Interviewer: The target is a bacterial DUF2218 domain-containing protein, and the binder is an antibody Fv with one heavy and one light chain, each numbered straight along its sequence.

Target sequence: MTLLAAHARVATPTPERYVTRLCKHFAHKVEVERDEGHGRIAFPFGTCTLDAEPDTLVMRVEGDDAEAVSRLEDVVTRHLHGFVPAGESLAVTWTAA

Starting heavy and light chains: VH: QVQLQQSGAELVRPGTSVKVSCKASGYDFTDYAIEWIKQRPGQGLEWIGVIWPDFDYVNYNEKFRVKATLTADKSSSTAYMQLSSLTSDDSAVYFCARARFRYWGQGTLVTVSA VL: DIVMTQAAPSVPVTPGESVSISCRSSKSVVNSFGHNSLFWFLQRPGQSPQVLIYRASNRYSGVPDRFSGSGSGTAFTLRISRVEAEDVGVYYCMQSVQPPLTFGSGTRLEIK

Structure prediction before any mutation:
């Protein structure tokens, strides 16, 4: 079975904050593993990993097909945007791996 | 006071369709998936599938992939299950349950009679 | 599909005594986070199923402590101590480690 993958590198001065916020949000919905600066979220249609690098949030998704990857991208991006403070924006561009 | 209120019993003819509703209250509907379960009279429990309103995602037991269609209306906090091409094998009580199964609807009896 | 087997279709009990109900799975129900994804339910006549246990051994709030779950991997037990008349019904195990979610065939608890 071949997994498809994509990633996004998001410029932000607070990458660990977003790892924490996303993981805490999804933890009451799905299984989540969180470590210092790292998160893994097991959605029913694939997985998302989150890594805080200096001034960068790295988001990676893996799924069984293109539809699963697209759904992962949409869900993660929508929720990330929901945590962005008023008057700020984050550019999210997904790149196939 | 989480509650799942299901629509009433249905008596229907073979070859027709039926739509069962499951109205959720007492919590944010998008926070939890809704599971659907079939129980034939005097028999055990079968999982039909799950709908995740927040993810716009449905997953079916393959046995029910053609038989059942799961949808949800976020604005009314209501999940739906449509059963198509009904036969006597579809006569059962159908339950909805919230993810993690703490809360169940009261069940909807569907009787398919010629 | 993971097959869930409850070998005993019924178990008679005298009120006040203890019983154990067994459940086995055809594959491990341990998820990628190390949790046993195993539920126990009671269905009383004419009612919806009621969850008792999640993750093999954790009681939901409001479930009496005379219900306890144990086991891991592929073998699980629900123990009911000091059985009361209201415990009569059918007990099901269920795995949620992978779709399709599957139930055991049920074990009916009967008062002698």
């Amino acid at each position: 079975m071949t997994l498809l993958a994509a990633h996004a590198r998001v410029a932000t001065p607070t990458p660990e904050r977003y790892v924490t916020r996303l993981c805490k949000h999804f933890a009451h919905k799905v299984e989540v593993e969180r470590d210092e600066g790292h998160g893994r979220i097991a959605f029913p249609f694939g997985t998302c990993t989150l890594d805080a690098e200096p001034d960068t949030l790295v988001m990676r998704v893996e799924g069984d097909d293109a539809e699963a990857v697209s759904r992962l991208e949409d869900v993660v991006t929508r929720h990330l945007h929901g945590f962005v403070p008023a008057g700020e924006s984050l550019a999210v561009t997904w790149t196939a791996a | 006071q989480v509650q799942l209120q299901q629509s009433g019993a249905e008596l229907v003819r073979p070859g027709t369709s039926v739509k069962v509703s499951c109205k959720a209250s007492g919590y944010d509907f998008t926070d939890y998936a809704i599971e659907w379960i079939k129980q034939r009279p005097g028999q055990g429990l079968e999982w039909i599938g799950v709908i995740w309103p927040d993810f716009d995602y449905v997953n079916y037991n393959e046995k029910f992939r053609v038989k059942a269609t799961l949808t949800a209306d976020k604005s009314s906090s209501t999940a739906y299950m449509q059963l198509s091409s009904l036969t006597s094998d579809d006569s059962a009580v159908y339950f909805c349950a919230r993810a993690r199964f703490r809360y169940w609807g009261q069940g909807t009896l569907v009787t398919v009679s010629a | 599909d993971i097959v869930m087997t409850q070998a005993a279709p019924s178990v008679p009990v005298t009120p006040g005594e203890s019983v154990s109900i067994s459940c086995r799975s055809s594959k491990s129900v341990v998820n990628s986070f190390g949790h046993n994804s195993l539920f126990w339910f009671l269905q009383r006549p004419g009612q919806s199923p009621q969850v008792l246990i999640y993750r093999a051994s954790n009681r939901y709030s409001g479930v009496p402590d005379r219900f306890s779950g144990s086991g891991s991997g592929t073998a699980f037990t629900l123990r009911i101590s000091r059985v009361e008349a209201e415990d009569v019904g059918v007990y099901y195990c269920m795995q949620s480690v992978q779709p399709p979610l599957t139930f055991g065939s049920g074990t009916r608890l009967e008062i002698k």

Structures and outcomes alike are computed, not measured: each mutant is judged in silico by a model's score for the interface. The first mutant carries two heavy-chain edits, aspartate 31 to tyrosine and phenylalanine 55 to tryptophan. What do the old residues do?

Designer: Asp31, in CDR-H1, lies against the target's His28 and forms a salt bridge with its Lys29. Phe55, in CDR-H2, sits in a broad greasy patch made by the target's Phe26, Lys29, Val30, Phe43, Pro44, Phe45 and Val75. The double mutant scores far below the template, which stays as it is. The model offers no pose worth trusting, so the new contacts are unknown. Losing the negative charge beside Lys29 may hurt, as may a bulkier ring at 55, but the pair can't be separated.

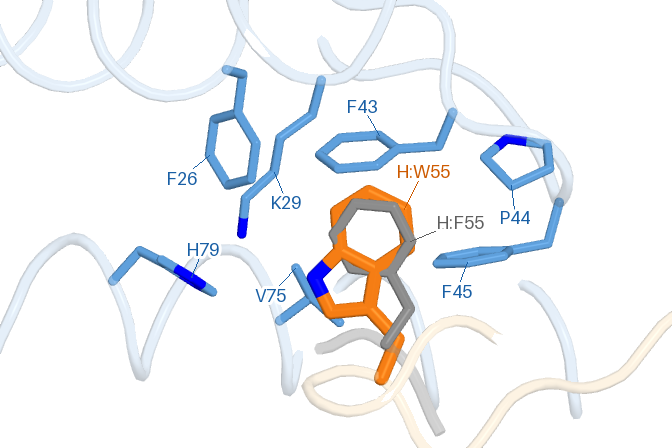
Heavy phenylalanine 55 to tryptophan, with the old side chain gray, the new one orange and the target's residues, including Phe26, Phe43, Pro44 and Phe45, blue. Throughout, dashed lines are the polar contacts of just the one model drawn; the description keeps to bonds found in a majority of the models.

Interviewer: Next, heavy tyrosine 57 to isoleucine together with light serine 32 to tryptophan. What is at stake?

Designer: Tyr57, in CDR-H2, rests on the target's Pro44, Phe45 and Arg71. Ser32, in CDR-L1, only grazes the target's Arg40. This mutant is far inferior by the score, and the template is kept. Again the predicted pose is too uncertain to read. Isoleucine is greasy but has no aromatic ring or hydroxyl, which could matter at 57, yet either edit might be to blame.

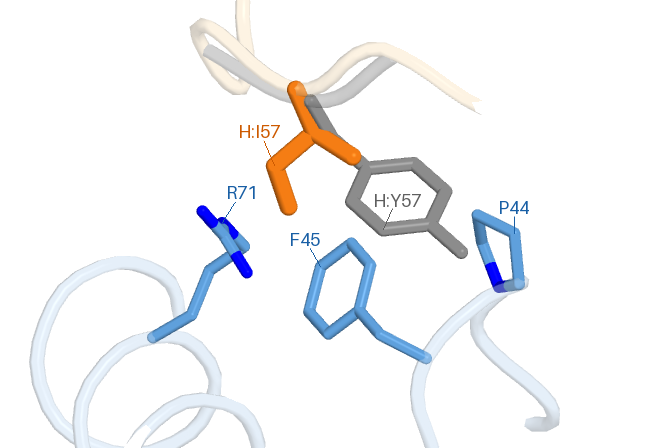
Heavy tyrosine 57 to isoleucine, laid onto the template's pose, near the target's Pro44, Phe45 and Arg71.

Interviewer: Then heavy tyrosine 57 to leucine, on its own. Same contacts as before?

Designer: Yes, the template's Tyr57 still covers Pro44, Phe45 and Arg71 of the target. The edit is predicted to impair binding severely, so it is dropped. No reliable pose comes with it. Here nothing else changes, so the loss belongs to position 57. Leucine keeps the greasiness but not the ring or the hydroxyl, and that is the likely reason.

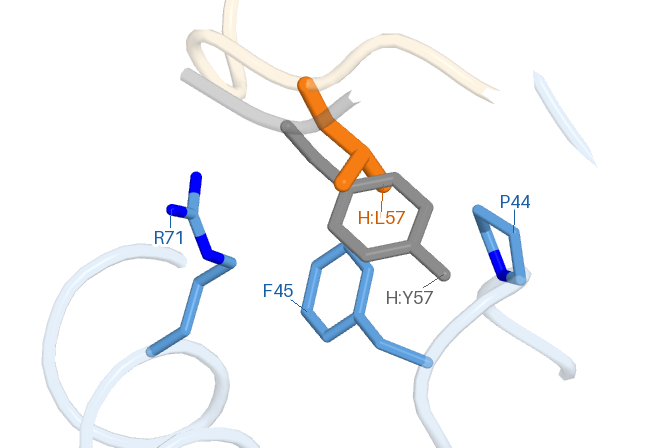
Heavy tyrosine 57 to leucine, near the target's Pro44, Phe45 and Arg71.

Interviewer: Now light serine 32 to tryptophan, this time alone. What could a large ring do there?

Designer: The small serine makes only a slight contact with the target's Arg40. With tryptophan the mutant scores above the template and replaces it. Trp32 now covers Arg40, Ile41, Ala42 and Thr47 of the target. Elsewhere, heavy Asp54 settles against Lys29, and light His35 gains a hydrogen bond to Glu33, both on the target. The probable reason is size: a broad aromatic side chain fills space that serine leaves open.

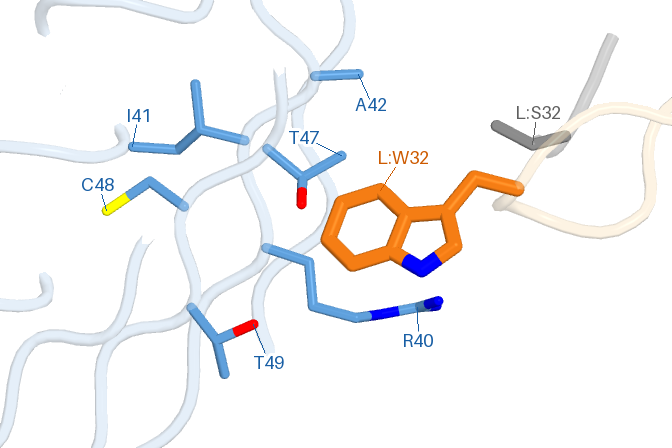
Light serine 32 to tryptophan, near the target's Arg40, Ile41, Ala42 and Thr47.

Interviewer: With Trp32 in the template, two heavy edits come together: tyrosine 32 to histidine and tryptophan 52 to tyrosine. What do the old side chains touch?

Designer: Tyr32, in CDR-H1, has a marginal contact with the target's His28. Trp52, in CDR-H2, lies over Val30 and Pro44. The pair is expected to enhance affinity, and both edits enter the template. His32 hydrogen-bonds to the backbone of the target's His28, while Tyr52 keeps Pro44 but gives up Val30. Heavy Asp31 also comes to rest on His28. The new polar contact may help, but neither edit can claim the gain alone.

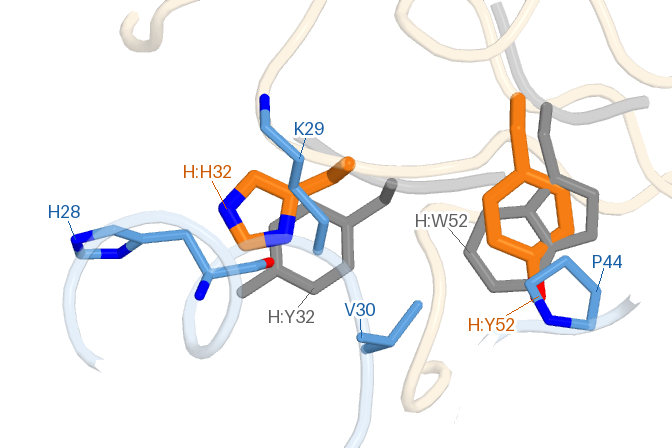
Heavy tryptophan 52 to tyrosine and tyrosine 32 to histidine, near the target's His28, Lys29, Val30 and Pro44.

Interviewer: On the light chain, phenylalanine 33 to histidine. What surrounds that position?

Designer: Phe33, in CDR-L1, nestles among the target's Glu31, Val32, Glu33, Arg40 and Ala42. Changing it is predicted to impair binding badly, and the template stands. The mutant's pose can't be relied on, so its contacts stay unknown. Histidine is also a ring, but a smaller and more polar one, which probably suits the greasy part of this pocket poorly.

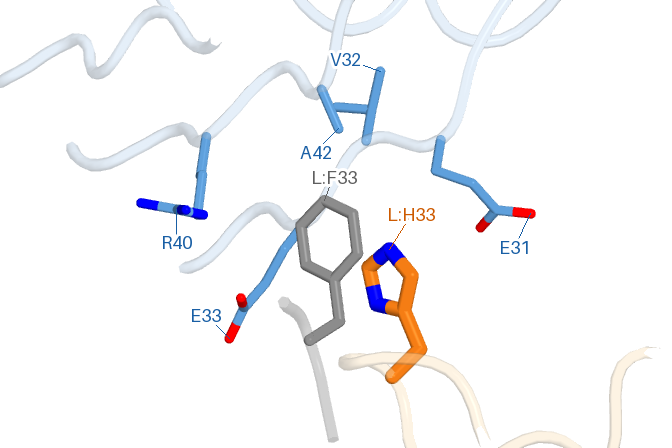
Light phenylalanine 33 to histidine, near the target's Glu31, Val32, Glu33, Arg40 and Ala42.

Interviewer: Two neighbors next, light asparagine 31 to lysine and light tryptophan 32 to leucine. What do they hold?

Designer: Asn31 hydrogen-bonds to the target's Glu31, and Trp32 covers Arg40, Ile41, Ala42 and Thr47. The mutant falls far below the template by the score, and neither edit is kept. Lys31 has only a glancing contact with Glu31 despite its opposite charge, and Leu32 reaches Arg40 alone. Light His35 loses its bond to Glu33, although the backbone of heavy Asp54 gains one to the target's Arg78. The smaller, non-aromatic leucine covers less surface, a likely part of the loss, but the edits came together.

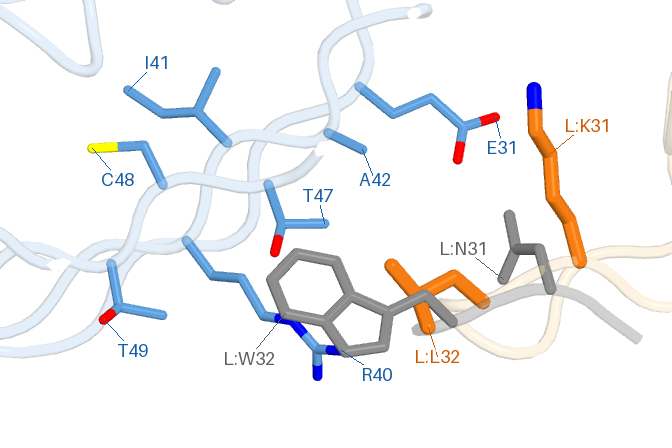
Light tryptophan 32 to leucine and asparagine 31 to lysine, near the target's Glu31, Arg40, Ile41, Ala42 and Thr47.

Interviewer: Back to light phenylalanine 33, now to asparagine. Has its setting changed?

Designer: No, it still sits against the target's Glu31, Val32, Glu33, Arg40 and Ala42. The score puts this mutant far behind the template, which is retained. No dependable pose emerges. Asparagine is small and polar, so it likely can't replace the greasy surface of the ring.

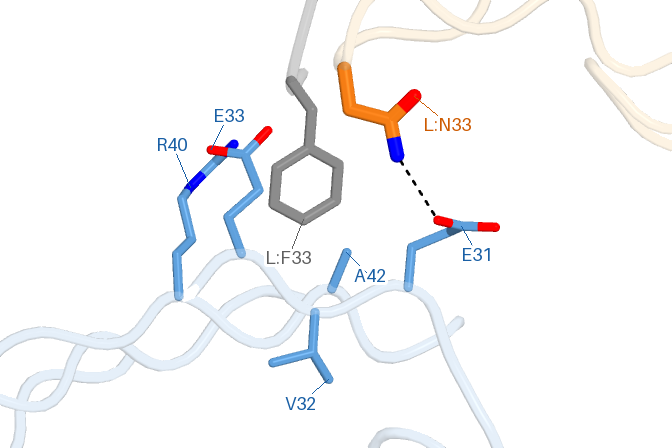
Light phenylalanine 33 to asparagine, near the target's Glu31, Val32, Glu33, Arg40 and Ala42.

Interviewer: Heavy aspartate 54 to tyrosine removes a charge. What does that charge do?

Designer: Asp54, in CDR-H2, forms a salt bridge with the target's Lys29, rests against it, and hydrogen-bonds to His79. Even so, the tyrosine mutant is superior by the score and becomes the template. Tyr54 hydrogen-bonds to both His25 and His79 of the target and still lies on Lys29. There is a cost: the backbone of heavy Thr30 loses its bond to Lys29, and heavy Phe55 moves off that lysine. A larger side chain with both a ring and a hydroxyl may repay the lost charge.

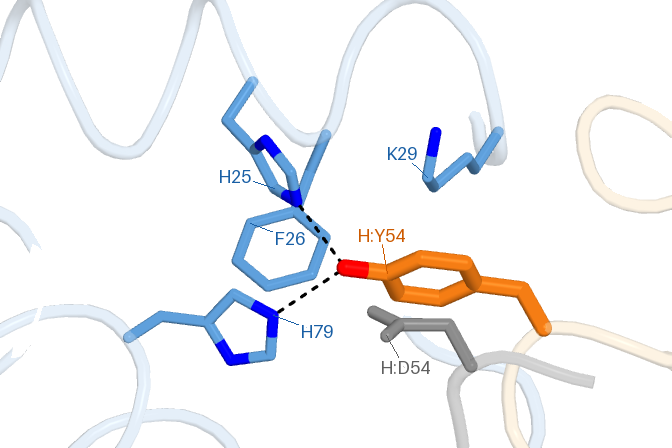
Heavy aspartate 54 to tyrosine, near the target's His25, Phe26, Lys29 and His79.

Interviewer: Light asparagine 31 to aspartate is a small change in shape. What about the chemistry?

Designer: Asn31 hydrogen-bonds to the target's Glu31, and the edit sets a negative charge beside that negative residue. Yet the score hardly moves: the mutant is level with the template and isn't carried forward. The hydrogen bond is gone and like charges sit close together. That should be unfavorable, and the contacts don't show what offsets it.

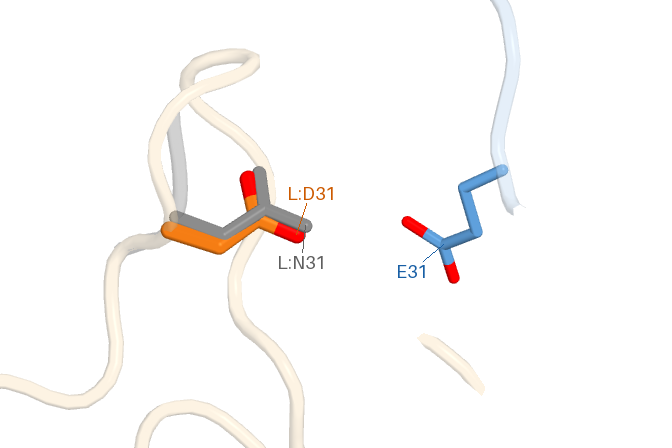
Light asparagine 31 to aspartate, near the target's Glu31.

Interviewer: Now heavy tyrosine 54 to glutamate, with light proline 99 to valine. What does each old residue contribute?

Designer: Tyr54 bonds to the target's His25 and His79 and covers Lys29. Pro99, in CDR-L3, has no lasting contact with the target. Together the edits are expected to reduce affinity, though not drastically, and the template remains. Glu54 keeps all of those contacts and adds a salt bridge with Lys29, the backbone of heavy Thr30 regains its bond to Lys29, and Val99 touches nothing steadily. On contacts alone this looks like a gain, so they don't explain the drop.

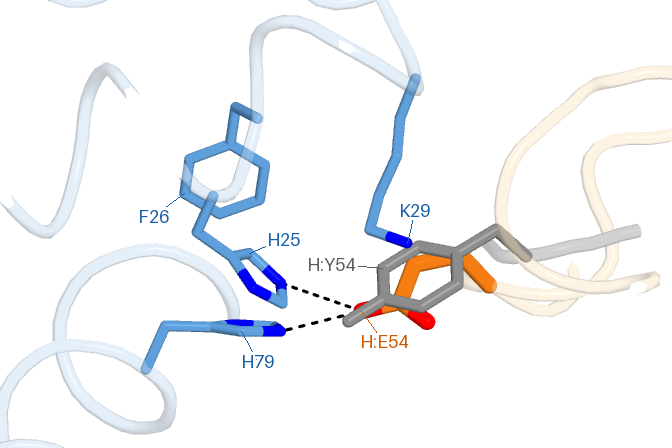
Heavy tyrosine 54 to glutamate, near the target's His25, Phe26, Lys29 and His79.

Interviewer: Light phenylalanine 33 to asparagine appears again, now with Tyr54 in the template. Does the new background matter?

Designer: Phe33 has the same target neighbors as before: Glu31, Val32, Glu33, Arg40 and Ala42. The edit is again predicted to impair binding heavily, and it is left out. The modelled pose is once more unreliable. The same inference holds: a small polar group is a poor stand-in for this ring, whichever residue occupies heavy 54.

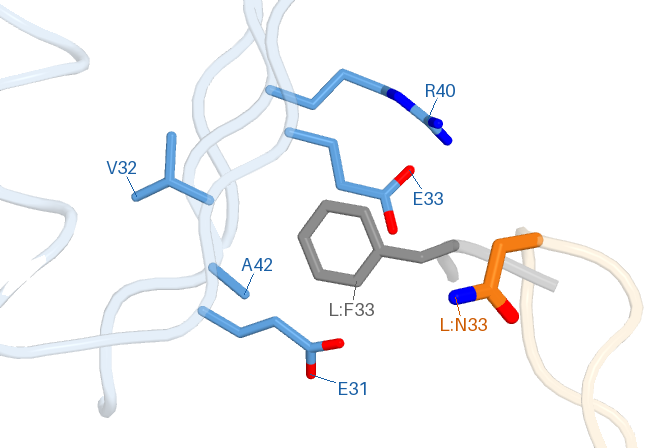
Light phenylalanine 33 to asparagine, laid onto the template's pose, near the target's Glu31, Val32, Glu33, Arg40 and Ala42.

Interviewer: Next, heavy tyrosine 54 to proline. What would be given up?

Designer: The hydrogen bonds to the target's His25 and His79, and the cover over Lys29. The mutant scores far below the template, which goes on unchanged. Its pose is too doubtful to list contacts. Proline's side chain is small and can't hydrogen-bond, so it probably can't do tyrosine's work.

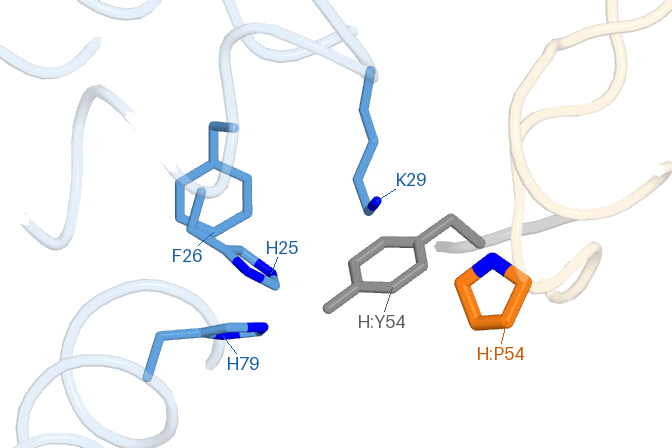
Heavy tyrosine 54 to proline, laid onto the template's pose, near the target's His25, Phe26, Lys29 and His79.

Interviewer: Heavy histidine 32 to tyrosine restores the starting residue, and light valine 97 to alanine comes with it. What do they touch now?

Designer: By this point His32 has only a weak contact with the target's His28, and Val97, in CDR-L3, has no stable one. The double mutant is predicted to improve binding and becomes the template. Tyr32 now both hydrogen-bonds to His28 and lies against it. Ala97 still meets nothing on the target. Heavy Asp31 gains a backbone-to-backbone bond with Lys29, and light His35 settles on Glu33. Tyrosine's larger ring may explain the firmer hold on His28, but the pair shares the credit.

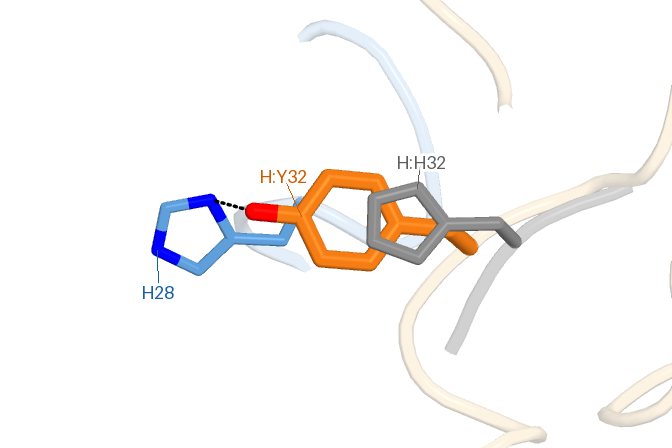
Heavy histidine 32 to tyrosine, near the target's His28.

Interviewer: Two heavy edits follow, aspartate 31 to threonine and phenylalanine 55 to histidine. What is their role now?

Designer: Asp31 holds the target's Lys29 through a salt bridge and a backbone-to-backbone bond. Phe55 lies among Phe26, Val30, Phe43, Pro44 and Phe45. This mutant is far inferior by the score, and the template is unchanged. No trustworthy pose is available. Threonine has no charge to offer Lys29, and histidine is more polar than its greasy surroundings; either could be the cause.

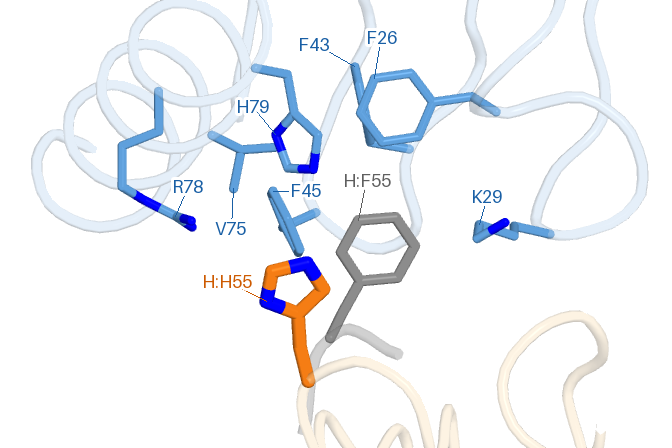
Heavy phenylalanine 55 to histidine, laid onto the template's pose, near the target's Phe26, Phe43, Phe45 and Val75.

Interviewer: On the light chain, tryptophan 32 goes back to serine while phenylalanine 33 becomes tyrosine. What do they cover?

Designer: Trp32 covers the target's Arg40, Ile41, Ala42 and Thr47; Phe33 sits against Glu31, Val32, Glu33, Arg40 and Ala42. Binding is predicted to suffer greatly, and both edits are discarded. Ser32 only brushes Arg40. Tyr33 gains a hydrogen bond to Arg40's backbone but leaves Val32 and Ala42. Heavy Arg100 picks up a bond to the backbone of the target's Ala27, while light His35 comes away from Glu33. Lost greasy contact is the likely theme, with the blame unassigned.

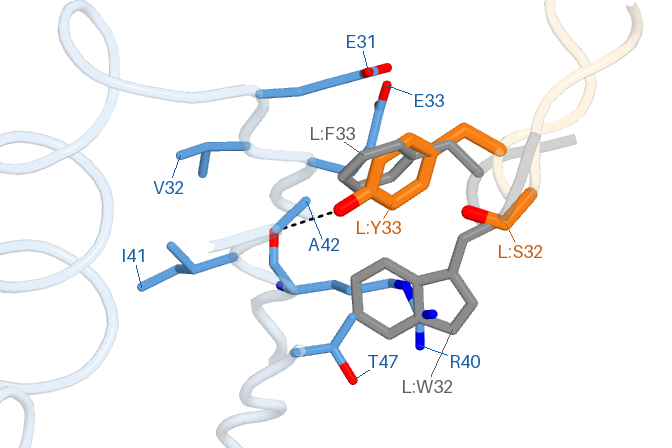
Light phenylalanine 33 to tyrosine and tryptophan 32 to serine, near the target's Glu31, Val32, Arg40, Ile41 and Ala42.

Interviewer: And heavy tyrosine 32 to alanine with heavy tyrosine 57 to arginine?

Designer: Tyr32 bonds to and rests on the target's His28; Tyr57 covers Pro44, Phe45 and Arg71. The mutant scores far below the template, so neither edit is adopted. The model gives no firm pose. Alanine is too small to replace a ring, and arginine would bring positive charge near the target's Arg71. Both may contribute.

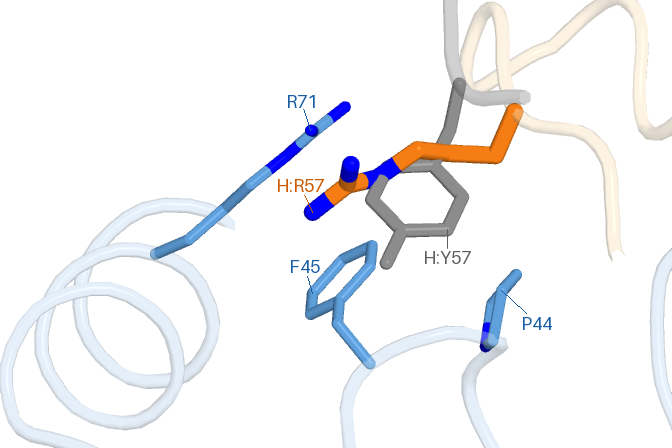
Heavy tyrosine 57 to arginine, near the target's Pro44, Phe45 and Arg71.

Interviewer: Which design stands as the overall best?

Designer: The one that pairs heavy Tyr32 with light Ala97. It differs from the start by heavy Tyr52 and Tyr54 and light Trp32 and Ala97, and it scores far above it.

Best heavy and light chains: VH: QVQLQQSGAELVRPGTSVKVSCKASGYDFTDYAIEWIKQRPGQGLEWIGVIYPYFDYVNYNEKFRVKATLTADKSSSTAYMQLSSLTSDDSAVYFCARARFRYWGQGTLVTVSA VL: DIVMTQAAPSVPVTPGESVSISCRSSKSVVNWFGHNSLFWFLQRPGQSPQVLIYRASNRYSGVPDRFSGSGSGTAFTLRISRVEAEDVGVYYCMQSAQPPLTFGSGTRLEIK

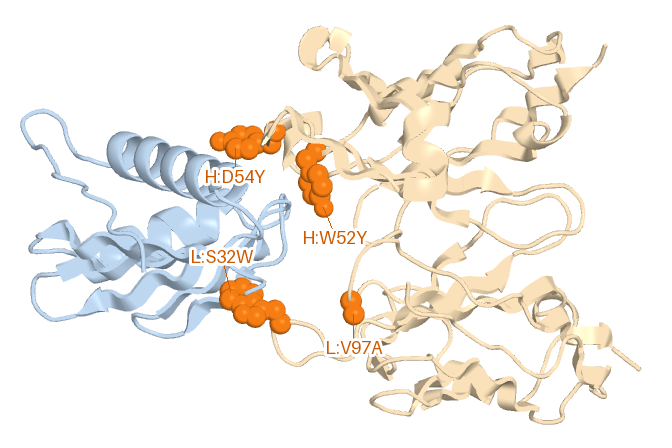
The whole complex, target pale blue and binder pale orange, with the side chains that differ from the start as orange spheres.

Interviewer: So what does this target want from a binder?

Designer: The predictions favor aromatic side chains over its greasy patches. Heavy 57 wants tyrosine over Pro44, Phe45 and Arg71: leucine fails there alone, and isoleucine and arginine fail in pairs. Light 33 wants phenylalanine; histidine and asparagine each fail alone, and tyrosine fails alongside the loss of Trp32. Light 32 wants tryptophan, which beats serine on its own. Heavy 55 seems to want phenylalanine, though tryptophan and histidine were tried only beside changes at 31.

Around the target's histidines and Lys29, the predictions favor tyrosine at heavy 54. It outscores aspartate, and proline is far worse; glutamate also falls short, but with a second edit. Aspartate at heavy 31 appears worth keeping for Lys29, with the same doubt as 55. Tyrosine looks suitable at heavy 32 and 52, though neither was tested alone. Light 31 tolerates asparagine or aspartate, while lysine was seen only in a failing pair.

What to avoid is small or polar replacements in the greasy patches, and trusting a contact list by itself: glutamate 54 gains a salt bridge, yet its mutant still scores lower.